Interviewer: What is the target?

Designer: It is bS6, a protein of the small ribosomal subunit, from Bacillota. The chain shown may be one domain of it.

Interviewer: The binder is a nanobody, a single antibody domain with three binding loops, CDR1 to CDR3. Here are both chains, each numbered straight along its length.

Target sequence: MKKYEVLYILANNLDEAAKEAQIAKYEAIVTNAGGEVTTTKWGVKKLAYPINFKSEGYYVLTEFTANADLPLEIERQMRIAKDEVLRFMIVAKD

Starting binder sequence: QVQLQESGGGLVQPGGSLRLSCAASGSISSMWLMGWYRQAPGKQRELVAAIFREGVELYADSVKGRFTISRDNAKNTVYLQMNSLKPEDTAVYYCTAYDERLGYLYWGQGTQVTVSS

This is the structural model for those sequences.
């Protein structure tokens, strides 16, 4: 297995339970495939300048181990979750 | 195509300071994130600091309070001010920029930072 990280932003209009559910969903995708996860919750961040769509977001970093096909599944799930996940970036750590 | 060039690395004593610079060439208009990763010998690359287009700054726990990321939009340059340096900060530091349109992370060549007494 290789090491990856995903940095993603949850919509801040989600309540705390909905934010935790999204985080748990992506962690479960990894653990169900036999990988390990560590999540850092950076929390709500205010934008320095308002943008027409959002002024805040909830920032999360999840580090995980997986085979190369699992990052594609995480991307697919995050793209489906358009109302919950505003942006994401997956990086291979080598 | 974007090229990233780091500068400002070097040898410094524990407790010292360095300021890293990263100049981007080419178009960065689509860059959602600019940031710094580091890699110590025998270790994996780790995120040190990131600054987003929206102005948000993120830091690894190991550097919070000691490192500050900033940008100069007019010069397409990102900086990392590193204070209170420790031997554990010894690594090659890489500038990064993420093109959200392409889903692609650009990497610089890296600059060596060595903290040694």

Where on the target does the binder sit?

Designer: Mostly on strands. One stretch, Arg87 to Val91, offers greasy side chains beside a positive charge. Nearby strands add Leu7, Ile9, Trp42, Lys45 and Tyr59, a loop around Leu47 and Ala48 lies at one side, and a helix contributes Glu75 and Arg79. Everything discussed here, structures and binding effects alike, is a computed prediction, and none of it has been measured.

Interviewer: The first mutant carries p.Glu57Ile in CDR2 and p.Gly103Arg in CDR3. Might it be expected to bind the target more poorly?

Designer: No; it should bind better, by a plain margin, so both edits carry forward into the running best. Glycine 103 has no lasting contact with the target, whereas the new arginine forms a salt bridge with the target's Glu75, though it also sits near the target's Arg79, a like charge. Binder Glu57 only grazes the target's Lys45, and Ile57 touches nothing steadily. The new charge pair may explain the gain, but the edits came together, so neither can be credited alone.

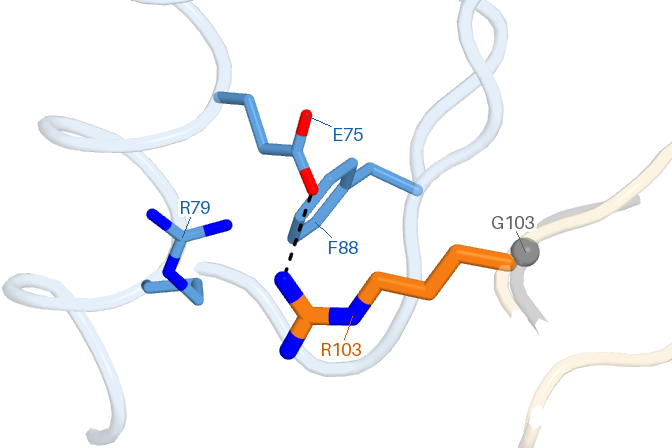
The p.Gly103Arg edit, with the old side chain in gray, the new one in orange, and the target's Glu75, Arg79 and Phe88 in blue. These views use one predicted model apiece and draw its polar contacts as dashes; a bond that most other predictions lack is treated as absent in the text.

Interviewer: Next come p.Gly55Thr and p.Tyr59His, both in CDR2. Would you expect them to destabilise the binder–target complex?

Designer: Yes, the complex is likely destabilised, and by a lot, so the running best stands. The contacts hardly show why. Residue 55 brushes the target's Ala48 and residue 59 brushes the target's Trp42, before and after alike. The cause may lie within the binder's own loop, but the model does not settle that.

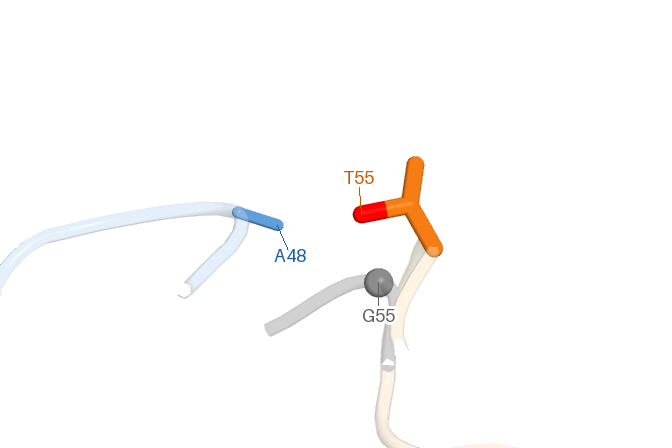
The p.Gly55Thr edit beside the target's Ala48.

Interviewer: Now p.Trp32Phe in CDR1 with p.Arg103Tyr in CDR3. Is binding to the target diminished in this mutant?

Designer: Yes, strongly diminished, by prediction, and neither edit is kept. In the running best, binder Trp32 lies against the target's Ile9, Arg87 and Phe88, while Arg103 holds its salt bridge with the target's Glu75. The mutant's placement is too uncertain to read new contacts. Phenylalanine is aromatic but smaller than tryptophan, and tyrosine cannot replace arginine's positive charge, so either loss could contribute.

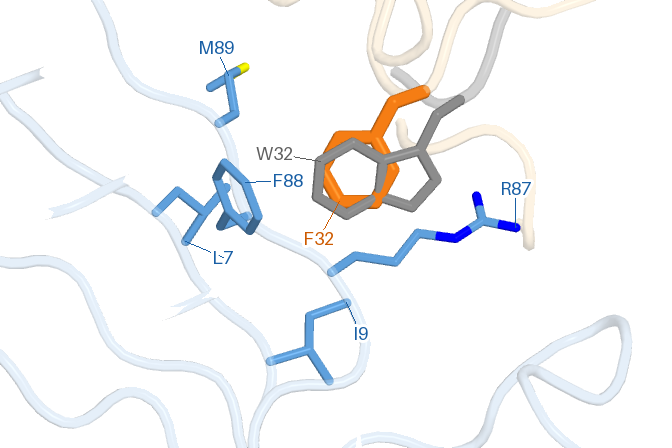
The p.Trp32Phe edit, with the target's Leu7, Ile9, Arg87, Phe88 and Met89.

Interviewer: What about p.Leu58Ala in CDR2 with p.Tyr98His in CDR3? Might that mutant be expected to bind the target more poorly?

Designer: Yes, much poorer binding is expected, and the running best is unchanged. Binder Leu58 rests on the target's Trp42 and Tyr59, and binder Tyr98 on the target's Met89. The model gives no trustworthy placement for the replacements. Alanine is a much smaller greasy side chain and histidine a more polar ring, so both greasy contacts are probably weakened, in shares the pair cannot reveal.

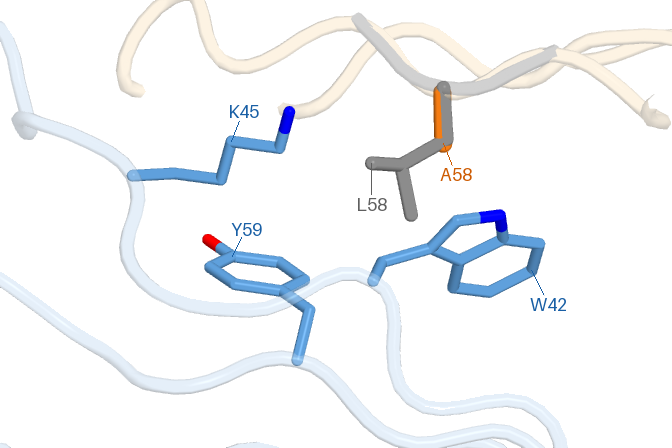
The p.Leu58Ala edit laid onto the earlier design's pose, with the target's Trp42, Lys45 and Tyr59.

Interviewer: Then p.Arg53Ser in CDR2 and p.Tyr98Lys in CDR3. Would you expect these to destabilise the complex?

Designer: Yes, the complex is likely destabilised, plainly though not drastically, and the running best stays. Binder Arg53 sits near the target's Arg87, so serine removes a like-charge clash, and binder Glu54 now forms a salt bridge with that same Arg87. Binder Leu105 also reaches the target's Met89. Against that, Lys98 loses the tyrosine's contact with Met89, and binder Gln44 leaves the target's Lys3. Swapping an aromatic ring for a charged chain on a greasy patch is a likely cost, though the pair does not prove it.

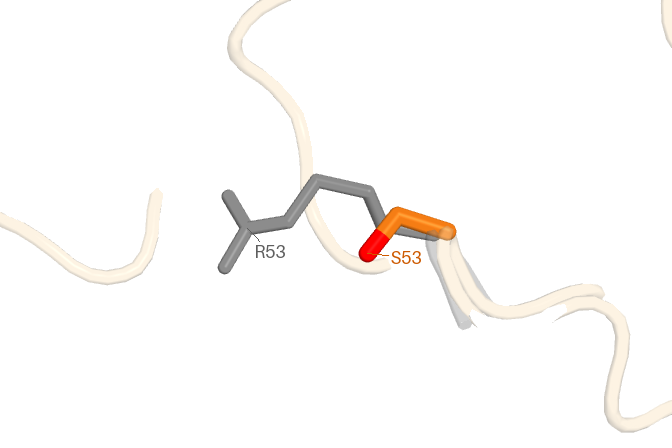
The p.Arg53Ser edit, with the old binder laid onto the new pose and no target residue close enough to be drawn.

Interviewer: The next mutant pairs p.Val56Ala in CDR2 with p.Arg103Gly in CDR3. Is binding to the target diminished?

Designer: Yes, diminished by a plain margin, the model predicts, so Val56 and Arg103 both remain. Binder Val56 lies against the target's Lys45 and Tyr59; the smaller alanine keeps only Tyr59. Glycine at 103 gives up the salt bridge with the target's Glu75. Losing that charge pair fits a weaker prediction, but the trimmed side chain at 56 may share the blame.

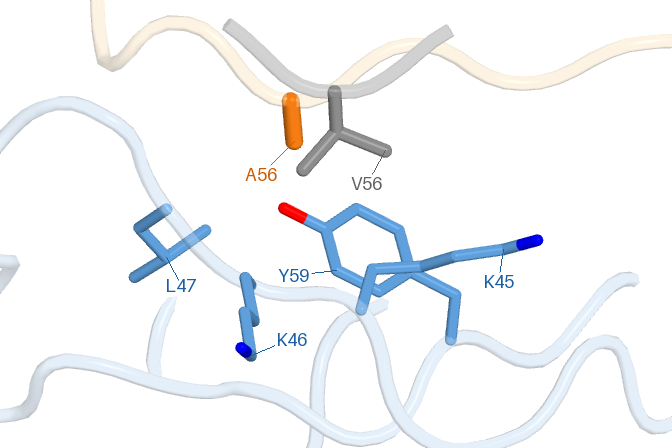
The p.Val56Ala edit, with the target's Lys45, Lys46, Leu47 and Tyr59.

Interviewer: Now p.Ile57Leu in CDR2 with p.Tyr98Trp in CDR3. Might this mutant be expected to bind the target more poorly?

Designer: Yes, far poorer binding is expected, and neither edit enters the running best. The contacts don't explain it. Trp98 still covers the target's Met89, as Tyr98 does, and Leu57 merely grazes the target's Lys45, where Ile57 has no lasting contact. Which edit does the harm is open.

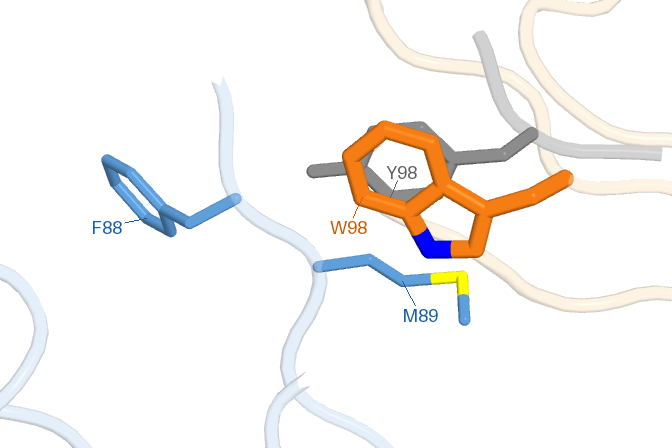
The p.Tyr98Trp edit beside the target's Phe88 and Met89.

Interviewer: And p.Leu58His in CDR2 with p.Leu105Lys in CDR3? Would you expect them to destabilise the complex?

Designer: Yes, the complex is likely destabilised, severely, and the running best holds. His58 keeps the target's Trp42 but trades Tyr59 for Lys45. Lys105 stays against the target's Val91 and adds a salt bridge with the target's Glu5, and binder Phe52 gains Trp42. Elsewhere, binder Tyr37 loses Val91, Glu54 loses Leu47, and a backbone hydrogen bond between binder Arg45 and the target's Lys93 disappears. Polar groups replacing leucines on a greasy surface may cost more than the new charge pair returns.

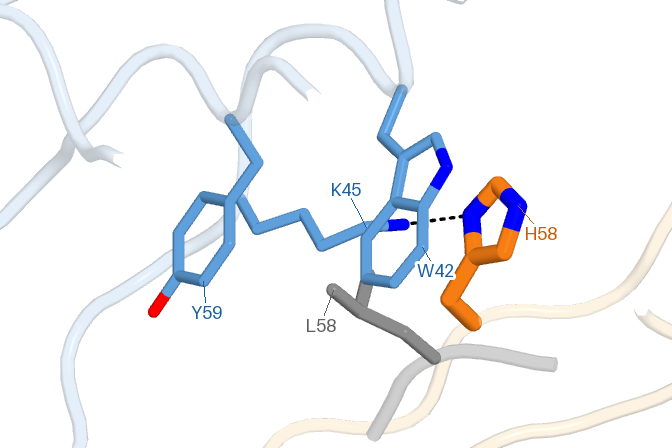
The p.Leu58His edit, with the target's Trp42, Lys45 and Tyr59.

Interviewer: This one has p.Met34Leu in CDR1 and p.Tyr98Trp in CDR3. Is binding to the target diminished?

Designer: No; it is enhanced by a plain margin, according to the prediction, and both edits join Ile57 and Arg103 in the running best. Residue 34 has no steady contact with the target as methionine or as leucine. Trp98 covers the target's Met89, as the tyrosine did. Binder Arg103 now also lies against the target's Phe88, while binder Tyr37 lets go of Val91. A larger aromatic surface over Met89 may help, but tryptophan was also present in the poor mutant with Leu57, so the partner edit evidently matters.

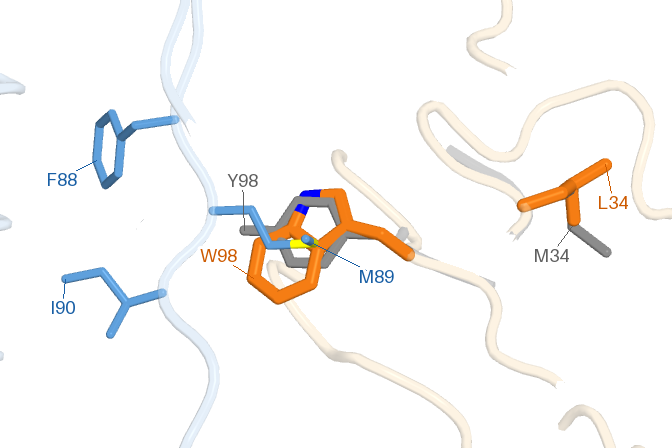
The p.Tyr98Trp and p.Met34Leu edits, with the target's Phe88, Met89 and Ile90.

Interviewer: Back to CDR1 for p.Trp32Phe, now with p.Arg103Asn in CDR3. Might this mutant be expected to bind the target more poorly?

Designer: Yes, much poorer binding is expected, and the running best keeps Trp32 and Arg103. That tryptophan now touches the target's Met89 as well as Ile9, Arg87 and Phe88. The mutant has no reliable placement, so its own contacts stay unknown. Asparagine is uncharged and cannot form arginine's salt bridge with the target's Glu75, which may add to the cost of the smaller ring at 32.

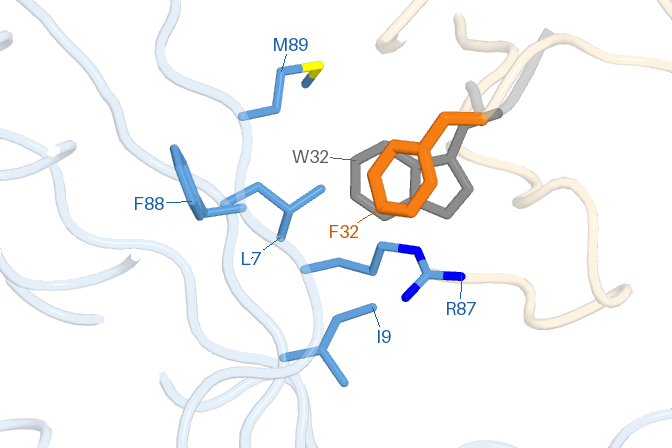
The p.Trp32Phe edit, with the target's Leu7, Ile9, Arg87, Phe88 and Met89.

Interviewer: Suppose p.Trp32Phe comes instead with p.Phe52Tyr in CDR2. Would you expect that to destabilise the complex?

Designer: Yes, the complex is likely destabilised, again by a large margin, and nothing is adopted. Binder Phe52 sits against the target's Leu7 and Tyr59, and the model cannot place the mutant firmly enough to show what becomes of that contact. Tyrosine adds a polar hydroxyl, which may suit a greasy spot poorly. Since Arg103 is intact here, its loss cannot be the common cause of the poor Phe32 mutants.

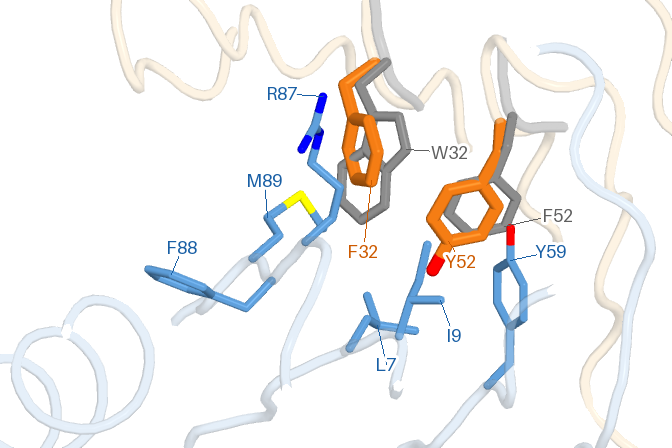
The p.Trp32Phe and p.Phe52Tyr edits, with the target's Leu7, Ile9, Tyr59, Arg87, Phe88 and Met89.

Interviewer: Two CDR2 edits next, p.Val56Thr and p.Leu58Gly. Is binding to the target diminished in this mutant?

Designer: Yes, greatly diminished, the model suggests, so the running best is untouched. Thr56 actually does well on paper: it keeps the target's Lys45 and Tyr59, adds Leu47 and gains a hydrogen bond to Tyr59. Gly58, however, only skims the target's Trp42 and loses Tyr59. Binder Ala50 picks up Trp42, while Arg103 drops Phe88. The missing leucine side chain is the likelier culprit, though the pair leaves room for doubt.

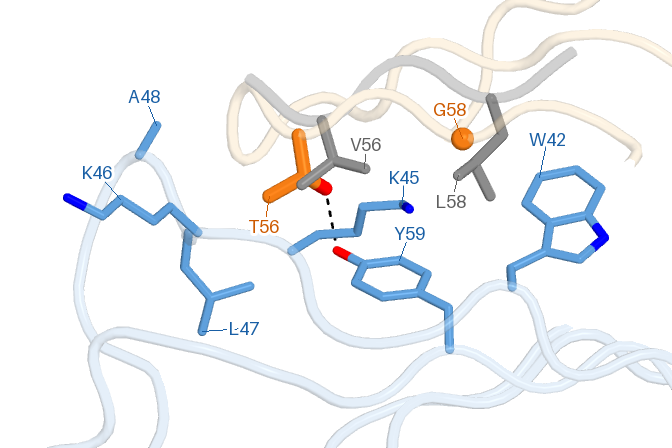
The p.Val56Thr and p.Leu58Gly edits, with the target's Trp42, Lys45, Lys46, Leu47, Ala48 and Tyr59.

Interviewer: Staying in CDR2, take p.Phe52Arg with p.Glu54Asp. Might the mutant be expected to bind the target more poorly?

Designer: Yes, far poorer binding is expected, and both original residues stay. Binder Glu54 lies against the target's Leu47 and Ile51, and its backbone hydrogen-bonds with that of the target's Ala48. The mutant's pose is too unsure to trace these contacts. Arginine puts a charge where an aromatic ring met Leu7 and Tyr59, a plausible penalty, but aspartate's shorter side chain may matter too.

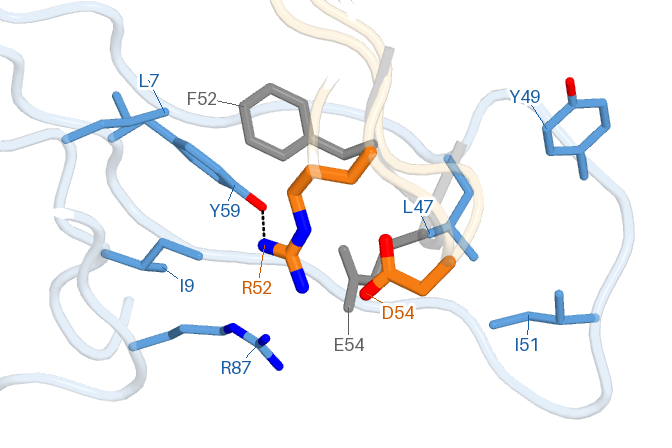
The p.Phe52Arg and p.Glu54Asp edits, with the target's Leu7, Ile9, Leu47, Tyr49, Ile51, Tyr59 and Arg87.

Interviewer: How about p.Trp32Gln in CDR1 with p.Phe52Tyr in CDR2? Would you expect it to destabilise the complex?

Designer: Yes, the complex is likely destabilised, heavily, and the running best remains. Glutamine is polar and has no ring to cover the target's Ile9, Phe88 and Met89 as Trp32 does. That probably hurts, but Tyr52 is present too, and with no dependable pose the two effects cannot be separated.

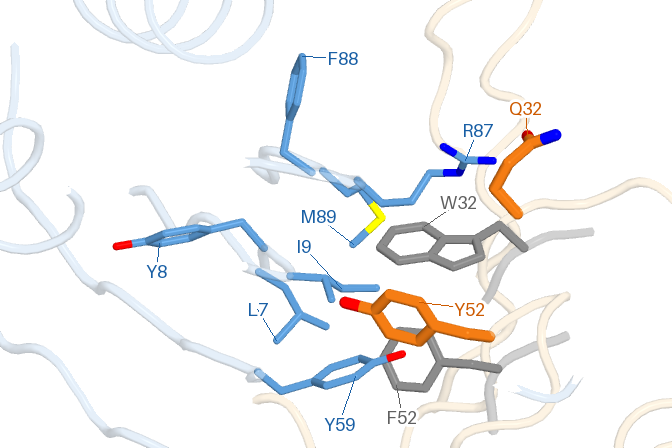
The p.Trp32Gln and p.Phe52Tyr edits, with the target's Leu7, Tyr8, Ile9, Tyr59, Arg87, Phe88 and Met89.

Interviewer: Then p.Phe52Leu with p.Glu54Asp, both in CDR2. Is binding to the target diminished?

Designer: Yes, strongly diminished in the prediction, and neither edit is carried forward. This time the contacts can be read. Leu52 keeps the target's Tyr59 but loses Leu7. Asp54 makes only slight contact with the target's Leu47, Ala48, Tyr49 and Tyr59, without Glu54's firmer hold on Leu47 and Ile51 or its backbone hydrogen bond. Binder Gln44 also leaves Lys93. New contacts from binder Arg45 to the Lys93 backbone, Val56 to Leu47 and Leu58 to Leu7 do not appear to compensate. Both new side chains are smaller, which may loosen this edge.

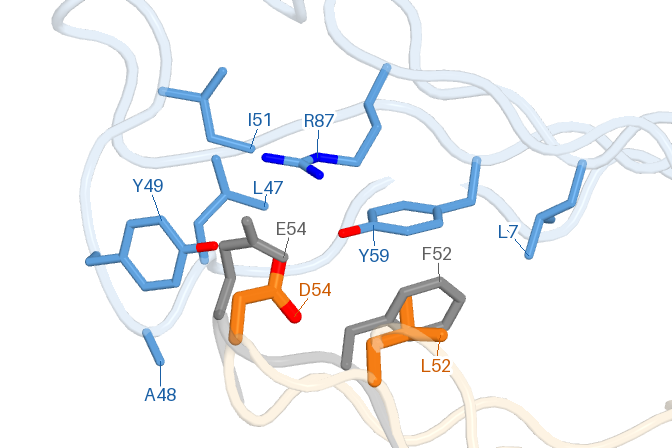
The p.Phe52Leu and p.Glu54Asp edits, with the target's Leu7, Leu47, Ala48, Tyr49, Ile51, Tyr59 and Arg87.

Interviewer: Now p.Glu54Asp with p.Leu58Ile, also in CDR2. Might this mutant be expected to bind the target more poorly?

Designer: Yes, much poorer binding is expected, so Glu54 and Leu58 stay in the running best. Both edits look mild, since aspartate keeps the charge and isoleucine keeps the greasy character. The model offers no firm pose to explain the size of the drop. Perhaps side-chain length and shape matter here, but that is only an inference.

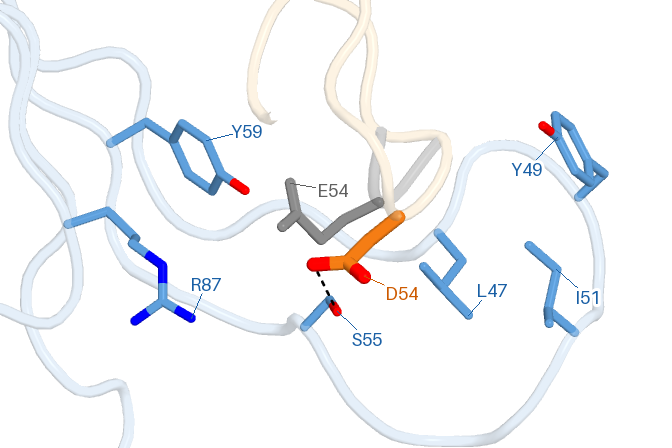
The p.Glu54Asp edit, with the target's Leu47, Tyr49, Ile51, Ser55, Tyr59 and Arg87.

Interviewer: Next, p.Arg53Phe and p.Val56Pro in CDR2. Would you expect them to destabilise the complex?

Designer: No, complex stability likely stays much the same, and the running best is kept as it was. Phe53 leaves behind the like charge near the target's Arg87 and lies against the target's Tyr49 instead. Pro56 retains the target's Lys45 and Tyr59 and adds Leu47. These contacts look favorable, yet no predicted gain follows, and the contacts don't say why.

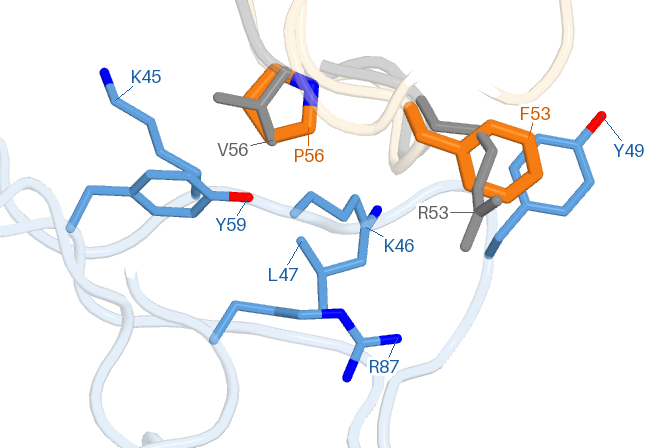
The p.Arg53Phe and p.Val56Pro edits, with the target's Lys45, Lys46, Leu47, Tyr49, Tyr59 and Arg87.

Interviewer: What of p.Met31Phe in CDR1 with p.Trp98Tyr in CDR3? Is binding to the target diminished?

Designer: No, it is essentially undiminished, by prediction, and the running best stays with Met31 and Trp98. Residue 31 has no lasting contact with the target either way, and Tyr98 still covers the target's Met89. Binder Tyr37 regains Val91 while Arg103 loses Phe88. Either aromatic ring seems serviceable at 98, unless Phe31 is masking a small difference.

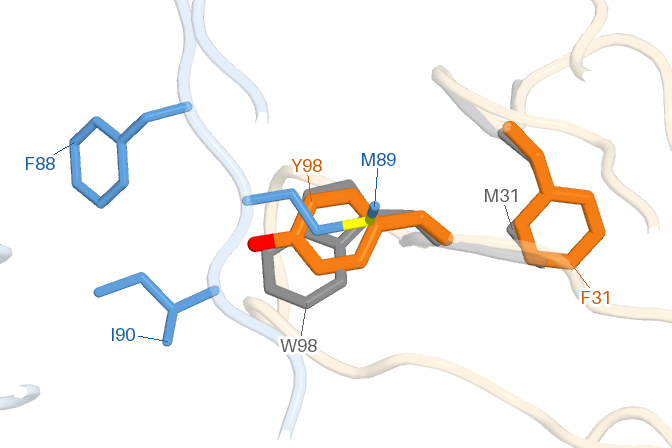
The p.Trp98Tyr and p.Met31Phe edits, with the target's Phe88, Met89 and Ile90.

Interviewer: And p.Leu33Gly in CDR1 with p.Tyr59Gly in CDR2? Might that mutant be expected to bind the target more poorly?

Designer: Yes, far poorer binding is expected, and neither edit is accepted. Gly33 has no side chain to maintain Leu33's contact with the target's Met89, a likely loss. Residue 59 grazes the target's Trp42 before and after, so any harm from that edit isn't visible in the contacts.

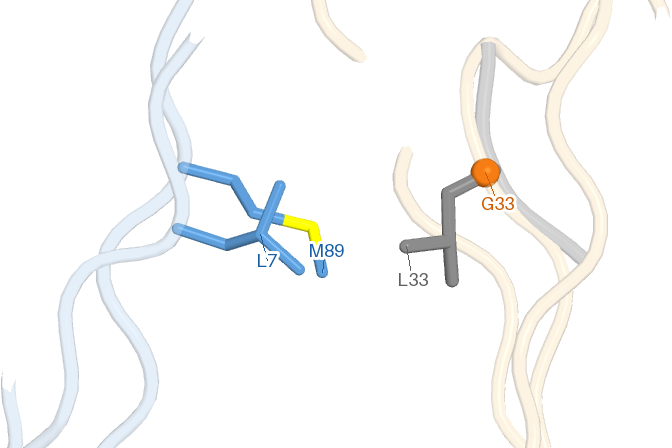
The p.Leu33Gly edit, with the target's Leu7 and Met89.

Interviewer: Which design stands at the end?

Designer: The running best with p.Met34Leu, p.Glu57Ile, p.Tyr98Trp and p.Gly103Arg. It is predicted to bind far better than the start, with moderate confidence in its interface.

Final binder sequence: QVQLQESGGGLVQPGGSLRLSCAASGSISSMWLLGWYRQAPGKQRELVAAIFREGVILYADSVKGRFTISRDNAKNTVYLQMNSLKPEDTAVYYCTAWDERLRYLYWGQGTQVTVSS

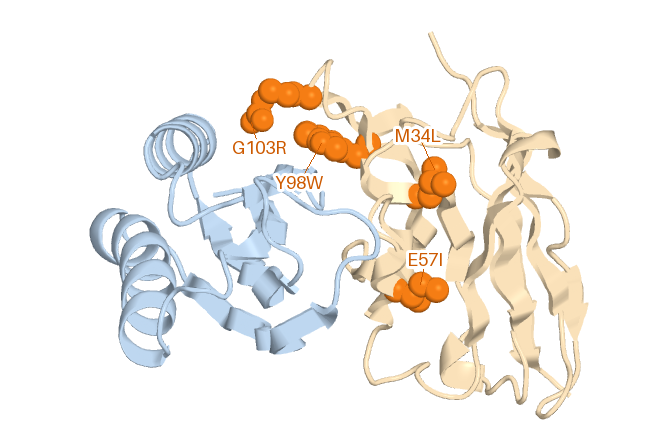
The whole final complex, with the target in pale blue, the binder in pale orange, and the side chains that differ from the start as orange spheres.

Interviewer: So what does this target want from a binder?

Designer: The predictions favor a broad greasy and aromatic surface with charges placed at its edges. At 32 they favor tryptophan over the target's Ile9, Arg87, Phe88 and Met89; phenylalanine and glutamine both sit in poor mutants. At 52 they favor phenylalanine against Leu7 and Tyr59, and at 58 leucine against Trp42 and Tyr59, with every replacement tried there faring badly, though always beside another edit. Leucine at 33 and 105 looks worth keeping on similar but thinner evidence.

At 98, a large aromatic ring suits Met89. Tryptophan and tyrosine both serve, while histidine and lysine appear only in weaker mutants. At 103, arginine is favored for its salt bridge with Glu75, and at 54 glutamate is preferred to aspartate, again with partner edits clouding the credit. Position 56 looks more tolerant, since proline there costs nothing visible alongside Phe53. Removing the like charge at 53 brings no clear benefit.

What to avoid, then, is shrinking or polarizing the central greasy contacts, or giving up the charge facing Glu75. Caution also applies where contacts say little: mutants altering Tyr59 or turning Ile57 to leucine do badly in the predictions without a visible reason at the interface.